Designing an antibody Fv against a Streptomyces carrier domain

The target, a carrier domain-containing protein from Streptomyces, is small and acidic, with carboxylates scattered among short nonpolar side chains and exposed backbone. A binder has to cover the nonpolar parts while giving the polar groups partners to replace the water they lose.

Target sequence: MTTATVNIEDLRALIAGALETEPDEVTDTAHFTDELEIDSLMLLEISTRIENAYGIPVDDVVISGVQTLAELHTFLTSRLGGEQSA

Starting Fv: VH: QVQLQESGPGLVKPSETLSVTCTVSGGSSSSSYYFLGWIRQPPGKGLEWIGSILSSGYIRYNPSLKSRVTISVDTSKNQFSLKLSSVTAADTAVYYCARSELRVDPDDDSATRVPFPHWGQGTLVTVSS VL: DIQMTQSPSTLSASVGDSVTITCRASQSVSNFLAWYQQKPGKAPKLLIYKASNLESGVPSRFSGSGSGTEFTLTISSLQPDDFATYYCQQYLYIPLTFGQGTKLEIK

Modelled complex:
Amino acid sequence: MTTATVNIEDLRALIAGALETEPDEVTDTAHFTDELEIDSLMLLEISTRIENAYGIPVDDVVISGVQTLAELHTFLTSRLGGEQSA
Amino acid sequence: QVQLQESGPGLVKPSETLSVTCTVSGGSSSSSYYFLGWIRQPPGKGLEWIGSILSSGYIRYNPSLKSRVTISVDTSKNQFSLKLSSVTAADTAVYYCARSELRVDPDDDSATRVPFPHWGQGTLVTVSS
Amino acid sequence: DIQMTQSPSTLSASVGDSVTITCRASQSVSNFLAWYQQKPGKAPKLLIYKASNLESGVPSRFSGSGSGTEFTLTISSLQPDDFATYYCQQYLYIPLTFGQGTKLEIK
Repeated sequence: MTTATVNIEDLRALIAGALETEPDEVTDTAHFTDELEIDSLMLLEISTRIENAYGIPVDDVVISGVQTLAELHTFLTSRLGGEQSA
Repeated sequence: QVQLQESGPGLVKPSETLSVTCTVSGGSSSSSYYFLGWIRQPPGKGLEWIGSILSSGYIRYNPSLKSRVTISVDTSKNQFSLKLSSVTAADTAVYYCARSELRVDPDDDSATRVPFPHWGQGTLVTVSS
Repeated sequence: DIQMTQSPSTLSASVGDSVTITCRASQSVSNFLAWYQQKPGKAPKLLIYKASNLESGVPSRFSGSGSGTEFTLTISSLQPDDFATYYCQQYLYIPLTFGQGTKLEIK
């Protein structure tokens, strides 16, 4: 009945770890390039961690163009949305 | 339900290519997102991840082995294979295939990877002259 | 590469004891950490994933905790079936890496 989602706090911790910062600095709406200074190399690193954690290919994450944690969460939830709770 | 079985020659000569095949059988996955991986264990020693193929077709290799390893899949036979070239005695190990899956937590509907809940029984490959 | 260091390497205990095995990562792996049990001649068996989630069919005397760089596996009230080798494994970074193992022996 419900579709699968991604735990946003897991995702926050993943991004914060890649940035070597505290999770509370990665707010839901902080802009990746403008506020968090995530460049293309860092985006690739984050995308690789997402692939390892969720199975979504790096290229798909990079092409998505998401700019916030909230957008990334929505994107990942959309990709995983066919998965059912056991 | 998912079952994995490794097969291949148990003995390989130095400098030649080691080859192992994993046959995957059993019920359909409840997830579109999974990894099929190769892990090896030298006798009496720890575990080393060799590489994985994602359900999307992308392959990831351990950088330490990347120059010598090829993973391939034959979806018509439900098989995926490992080739490791230029072997030495250091490549003697039990070779396992394993499958990850994506699980959805019923309490909060979050999805997460379960790295390797399914393993084959392993096959020993000895590199010896 | 992320190095996973387990301690102790060998642990002696008696049936009924409670034991704790520690796994340390060289960098944060968040909660993407699994624990496996392996008996001689057998494939590893998944016990715990995502640091603290118990795999189906694994007895509740097994529990996992930790995040970041420090993780523990606790086995309460040891049973004869629990004497085995235990491995942690991180799955956030390529290459996926395992700890060197902890052998739990009967005293």

All structures and outcomes here are computed, so stronger and weaker describe the predicted quality of an interface that no experiment has tested. Numbering is sequential along each chain. Binder residues are marked VH or VL, and unmarked residues belong to the target. Each mutant is made from the incumbent, the best design so far, and compared with it.

The first mutant combines VH R60Y, VH V104Y and VL L92D. At the start, VH R60 forms a salt bridge with E51, VH V104 rests against A4 and E83 through S85, and VL L92 lies against L14 and R49 while its backbone bonds to N52. The mutant is expected to be a much weaker binder and is dropped. It has no reliable modelled pose. Losing a salt bridge and putting a charge beside L14 are both plausible costs, but they cannot be separated.

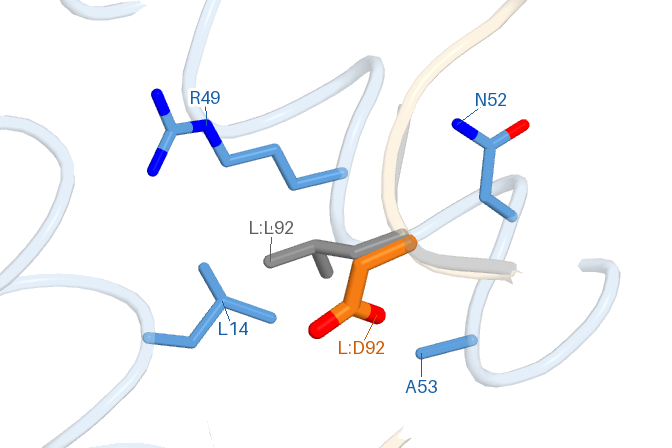
VL L92D is overlaid on the incumbent's pose near L14, R49 and N52, with the old side chain gray, the new one orange and target residues blue. These views use one predicted model apiece and draw its polar contacts as dashes; the text goes by what most predictions agree on, which may be fewer bonds.

VH S31D, VH Y33W and VL F32N come together. VH S31 hydrogen-bonds to E83, VH Y33 covers G55, I56 and L80 and bonds to the R79 backbone, and VL F32 touches A53. A much weaker binder is expected, and the starting design stays. This mutant cannot be placed with confidence either, so repulsion from E83, crowding by tryptophan and lost aromatic packing are only candidate causes.

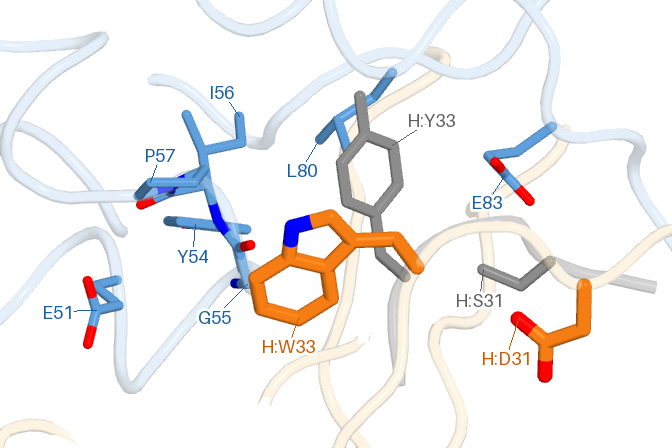
VH Y33W and VH S31D are overlaid on the incumbent's pose near G55, I56, L80 and E83.

VL I94D replaces a CDR-L3 isoleucine that leans on N52. This mutant is expected to be a stronger binder and becomes the incumbent. The aspartate only grazes R49 and N52, but contacts shift elsewhere: VH S56 gains a hydrogen bond to E51 and VL F32 reaches D10, while the bonds from VH S31 to E83 and VH Y58 to D59 disappear. A polar residue may suit these polar neighbours better, though its own contacts explain little.

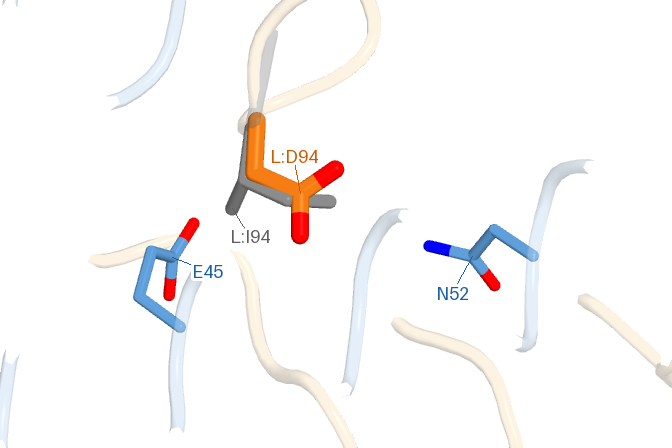
VL I94D is shown near E45 and N52, with the previous binder overlaid on the new pose.

VL L92T alters a leucine in the same loop that now sits against A13 and L14, its backbone bonded to R49. The result is expected to be a much weaker binder, so leucine stays. No dependable pose emerges, but a short, partly polar threonine probably fails to cover this nonpolar patch. That reading also fits the earlier mutant with aspartate here.

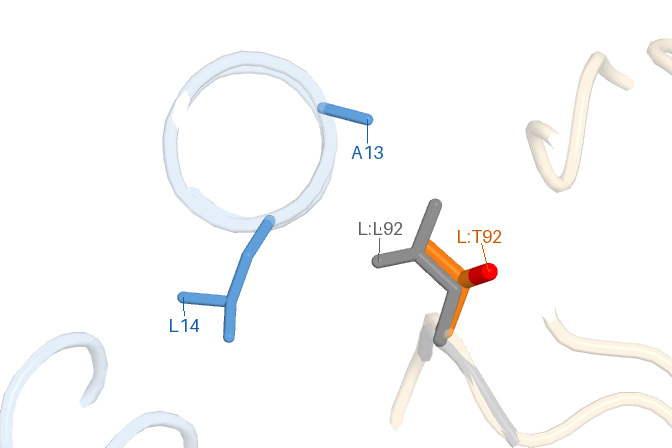
VL L92T is overlaid on the incumbent's pose beside A13 and L14.

In CDR-H2, VH L54K changes a leucine lying against E51. A much stronger binder is expected, and the mutation is carried forward. Lysine keeps the E51 contact and adds a hydrogen bond to N52, while VH S55 and VH T112 gain bonds to the backbones of G55 and A53, respectively. Its methylenes likely preserve the packing, and its amine suits an amide and a nearby acid.

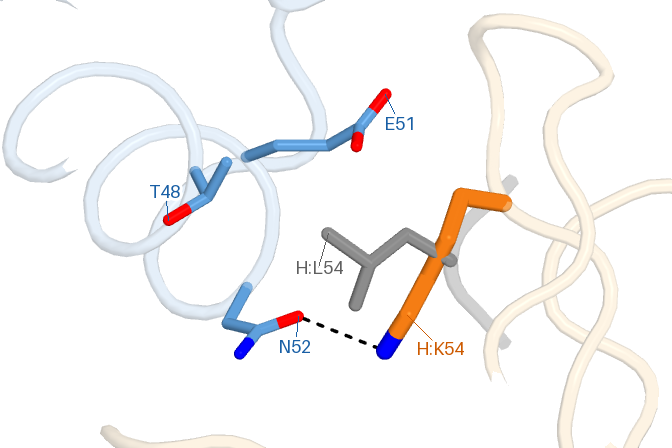
VH L54K is shown with T48, E51 and N52.

VL N31D swaps a CDR-L1 asparagine that hydrogen-bonds to D10. Predicted binding is about the same, and the incumbent stands. The aspartate puts a negative charge near D10, and VH F35 loses touch with G55. The contacts do not explain why this costs so little.

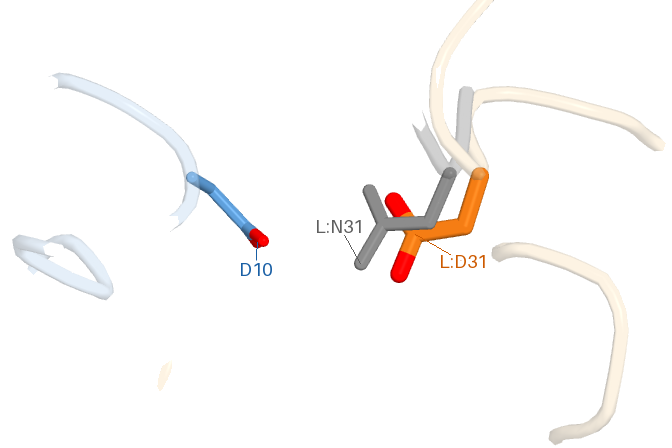
VL N31D is shown beside D10.

VH R113L replaces a CDR-H3 arginine that contacts Y54, forms a salt bridge with E83 and bonds backbone to backbone with A53. The mutant is expected to be a stronger binder and takes over as incumbent. Leucine retains the backbone bond and covers both Y54 and G55, while E83 finds hydrogen bonds with VH S32. A compact nonpolar side chain seems to fit here, and the serine may make up for the lost salt bridge.

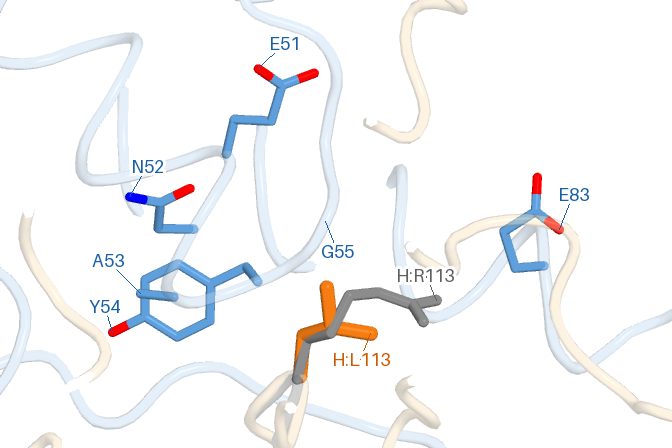
VH R113L is shown with A53, Y54, G55 and E83.

VH Y33S removes a CDR-H1 ring spread across G55, I56, P57, L80 and E83. An equally good binder is expected, more or less, and tyrosine is retained. The serine bonds to E83, and VH S55 picks up contacts with G55 and P57, which may offset the missing ring.

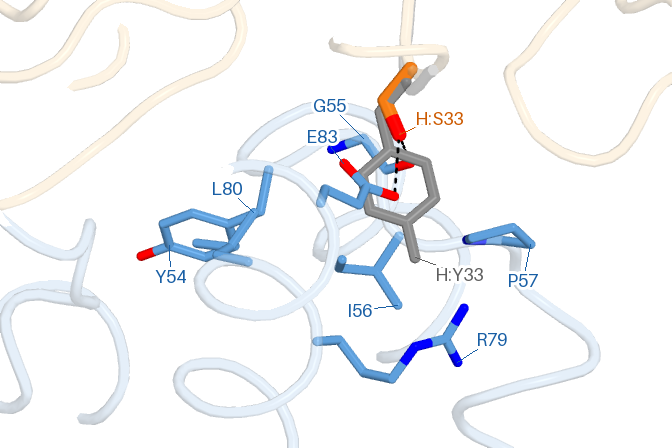
VH Y33S is shown with G55, I56, P57, L80 and E83.

Another mutant joins VH K54L, VH P106D and VL D94V. VH K54 touches E51, both it and VL D94 now hydrogen-bond to N52, and VH P106 has no lasting target contact. This is expected to be a much weaker binder and is set aside. The leucine still meets E51, but neither of the other new residues holds a contact, and both bonds to N52 are gone. Their loss is a likely cause, consistent with the earlier single mutants, although removing proline could also alter CDR-H3.

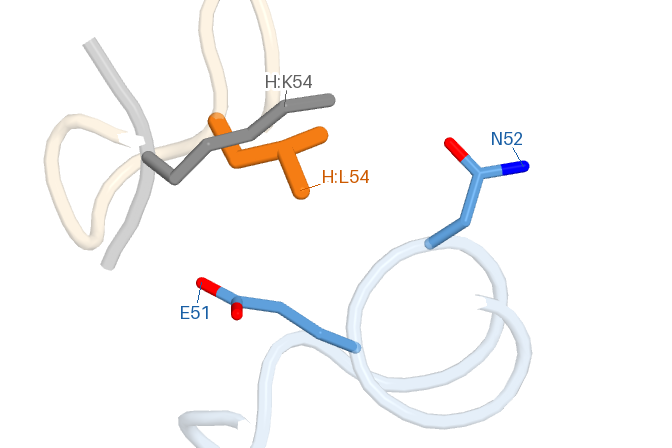
VH K54L is shown with E51 and N52.

VH D108E, VL S30A and VL N31S are made together. VH D108 brushes T5 and N7, VL S30 brushes D10 and A13, and VL N31 bonds to D10. The combination is expected to be a stronger binder, and all three mutations are kept. The serine preserves the D10 bond, while the other two remain marginal. Elsewhere VH Y33 bonds to R79, VH Y58 meets V58 and VH L102 meets E83, though hydrogen bonds to T5 and R49 are lost. The gain may reflect a small resettling of the interface, and no single mutation can claim it.

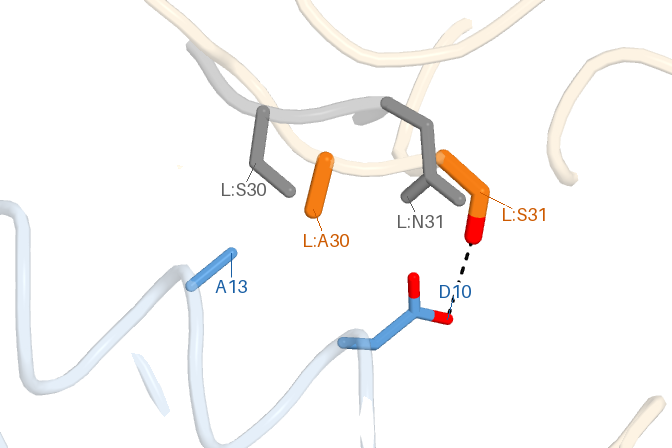
VL S30A and VL N31S are shown with D10 and A13.

VH S56K changes a CDR-H2 serine that touches P57 and bonds to E51 through both side chain and backbone. Expected binding is essentially unchanged, so serine stays. Lysine keeps the P57 contact and forms a salt bridge with D60 but gives up the E51 bonds, apparently an even trade.

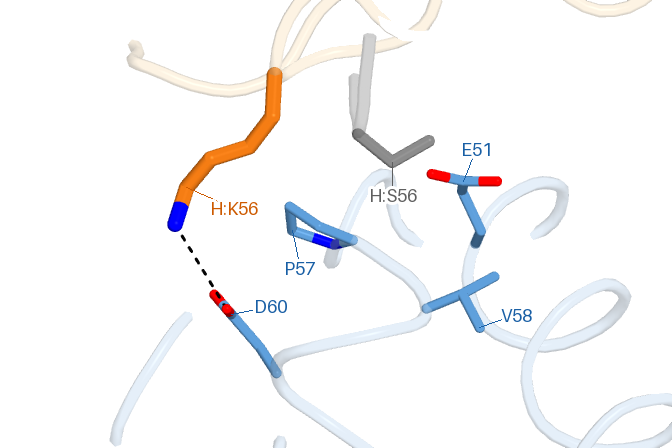
VH S56K is shown with E51, P57 and D60.

VH V104N replaces a CDR-H3 valine resting on Q84. The mutant is expected to be a comparable binder and is not adopted. Asparagine touches A4 and Q84 and bonds to the backbones of T3 and T5. Bonds to a probably flexible, hydrated chain end may only repay the cost of forming them.

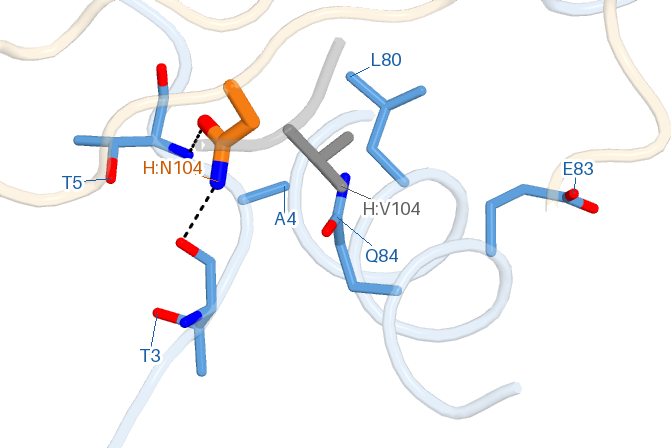
VH V104N is shown with T3, A4, T5 and Q84.

VH L113F puts a ring in place of the leucine that covers Y54 and G55 and shares a backbone bond with A53. A weaker binder is expected, and the incumbent remains. Phenylalanine keeps those contacts and adds packing against A53, but VH T112 loses its bond to the A53 backbone and VH D109 leaves N7. The extra bulk seems to displace neighbouring parts of CDR-H3.

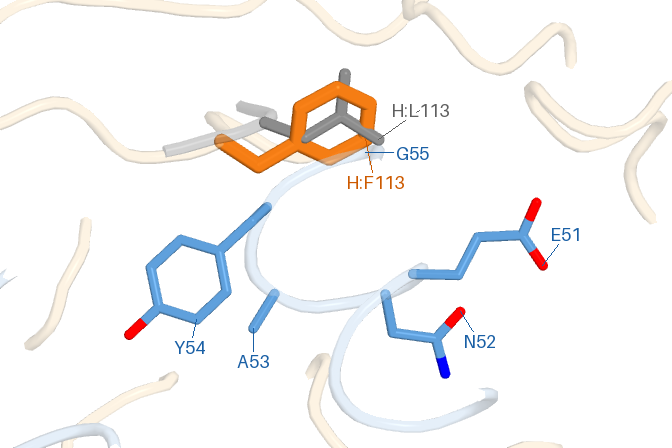
VH L113F is shown with A53, Y54 and G55.

VL S31R, VL F32I and VL K50E all lie around D10. VL S31 hydrogen-bonds to it, VL K50 forms a salt bridge with it, and VL F32 touches it along with A53 and Y54. The mutant is expected to be a much weaker binder and is discarded. Arginine meets D10 without the hydrogen bond, isoleucine reaches only A53, and glutamate sets a like charge near D10. VH S32 also loses its bonds to E83. Charge reversal and lost ring packing are reasonable suspects, but neither is isolated.

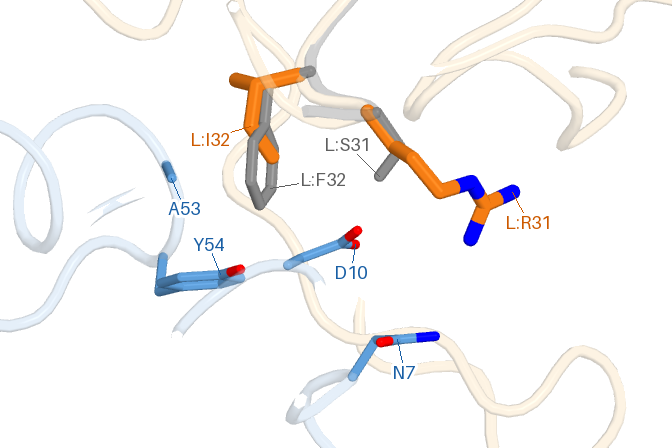
VL F32I and VL S31R are shown with N7, D10, A53 and Y54.

VH L113W substitutes tryptophan for the leucine over Y54 and G55, whose backbone pairs with A53. It is expected to be a much weaker binder, and leucine is kept. The indole touches A53, Y54 and G55 and bonds to the N52 backbone, but the A53 backbone pairing is gone, as are bonds from VH S55 to G55 and from the VH S56 backbone to E51. As with phenylalanine, excess size is the likely problem, here disturbing CDR-H2 too.

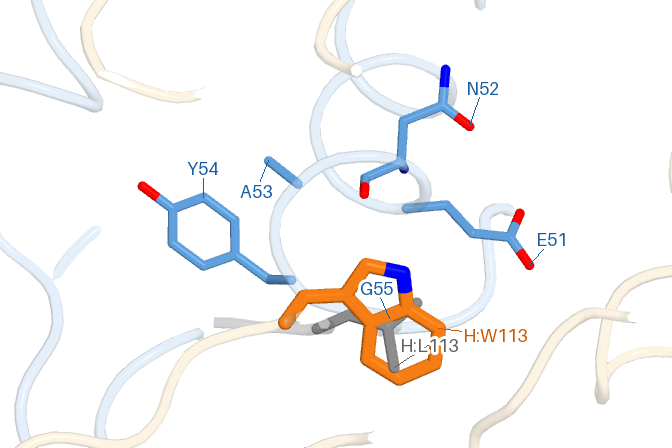
VH L113W is shown with N52, A53, Y54 and G55.

VH S31H changes a CDR-H1 serine that now only skims E83. Binding is expected to be much the same, and the incumbent holds. Histidine makes no persistent contact, suggesting that this position contributes little.

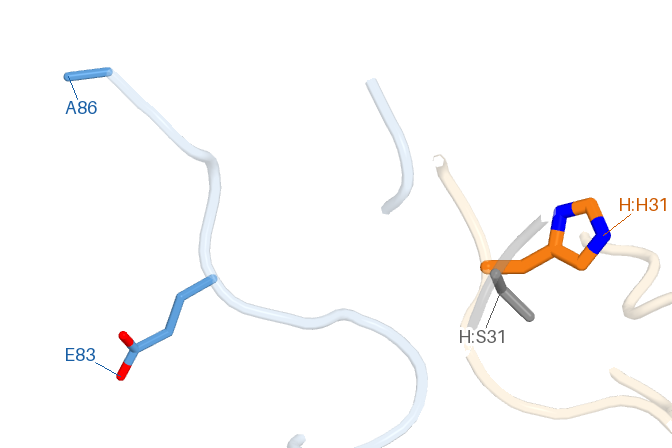
VH S31H is shown with E83 and A86.

VH S30I alters the adjacent serine, which makes faint contact with A86. A similar binder is expected, so the mutation is left out. Isoleucine just reaches E83 and S85 and probably buries too little surface to matter.

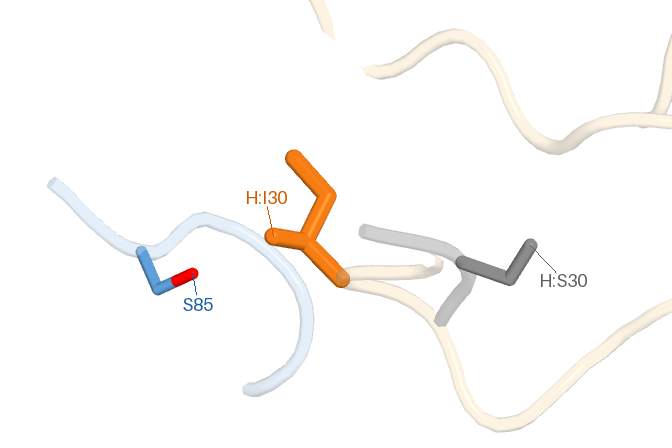
VH S30I is shown beside S85.

The best design overall carries VH L54K, VH D108E and VH R113L with VL S30A, VL N31S and VL I94D. It has a confidently modelled interface and is expected to be a much stronger binder than the start.

Final Fv: VH: QVQLQESGPGLVKPSETLSVTCTVSGGSSSSSYYFLGWIRQPPGKGLEWIGSIKSSGYIRYNPSLKSRVTISVDTSKNQFSLKLSSVTAADTAVYYCARSELRVDPDEDSATLVPFPHWGQGTLVTVSS VL: DIQMTQSPSTLSASVGDSVTITCRASQSVASFLAWYQQKPGKAPKLLIYKASNLESGVPSRFSGSGSGTEFTLTISSLQPDDFATYYCQQYLYDPLTFGQGTKLEIK

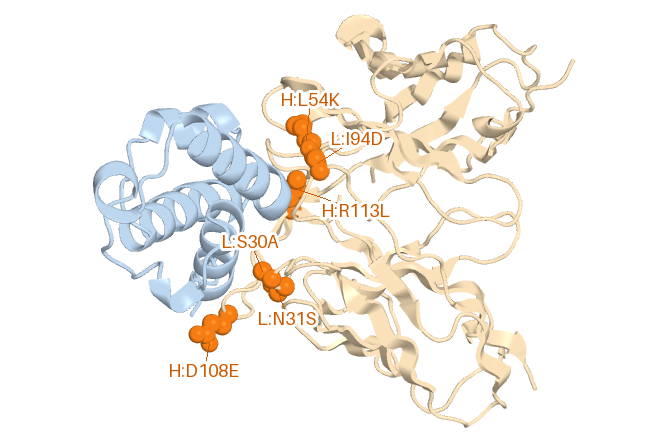
The final complex shows the target in pale blue, the binder in pale orange and the side chains that differ from the start as orange spheres.

The predictions favor a binder centred on the target's stretch from E51 to P57. Lysine at VH 54 and aspartate at VL 94 give N52 polar partners, and each is preferred to the aliphatic residue it replaces. At VH 113 they favor a medium-sized nonpolar side chain, leucine, which covers Y54 and G55 while preserving the backbone bond to A53. Aromatic rings there are best avoided, tryptophan most of all.

On the light chain, the predictions favor leucine at VL 92 against L14 over a short polar residue. They also support keeping a hydrogen-bonding side chain at VL 31, a ring at VL 32 and a positive charge at VL 50 around D10, although that evidence comes from combined mutations and VL 31 tolerates aspartate. VH 30, 31, 33, 56 and 104 each accept the single substitution tried with little predicted change. An added contact is therefore not enough in these models, especially at the target's chain ends or where it displaces existing hydrogen bonds.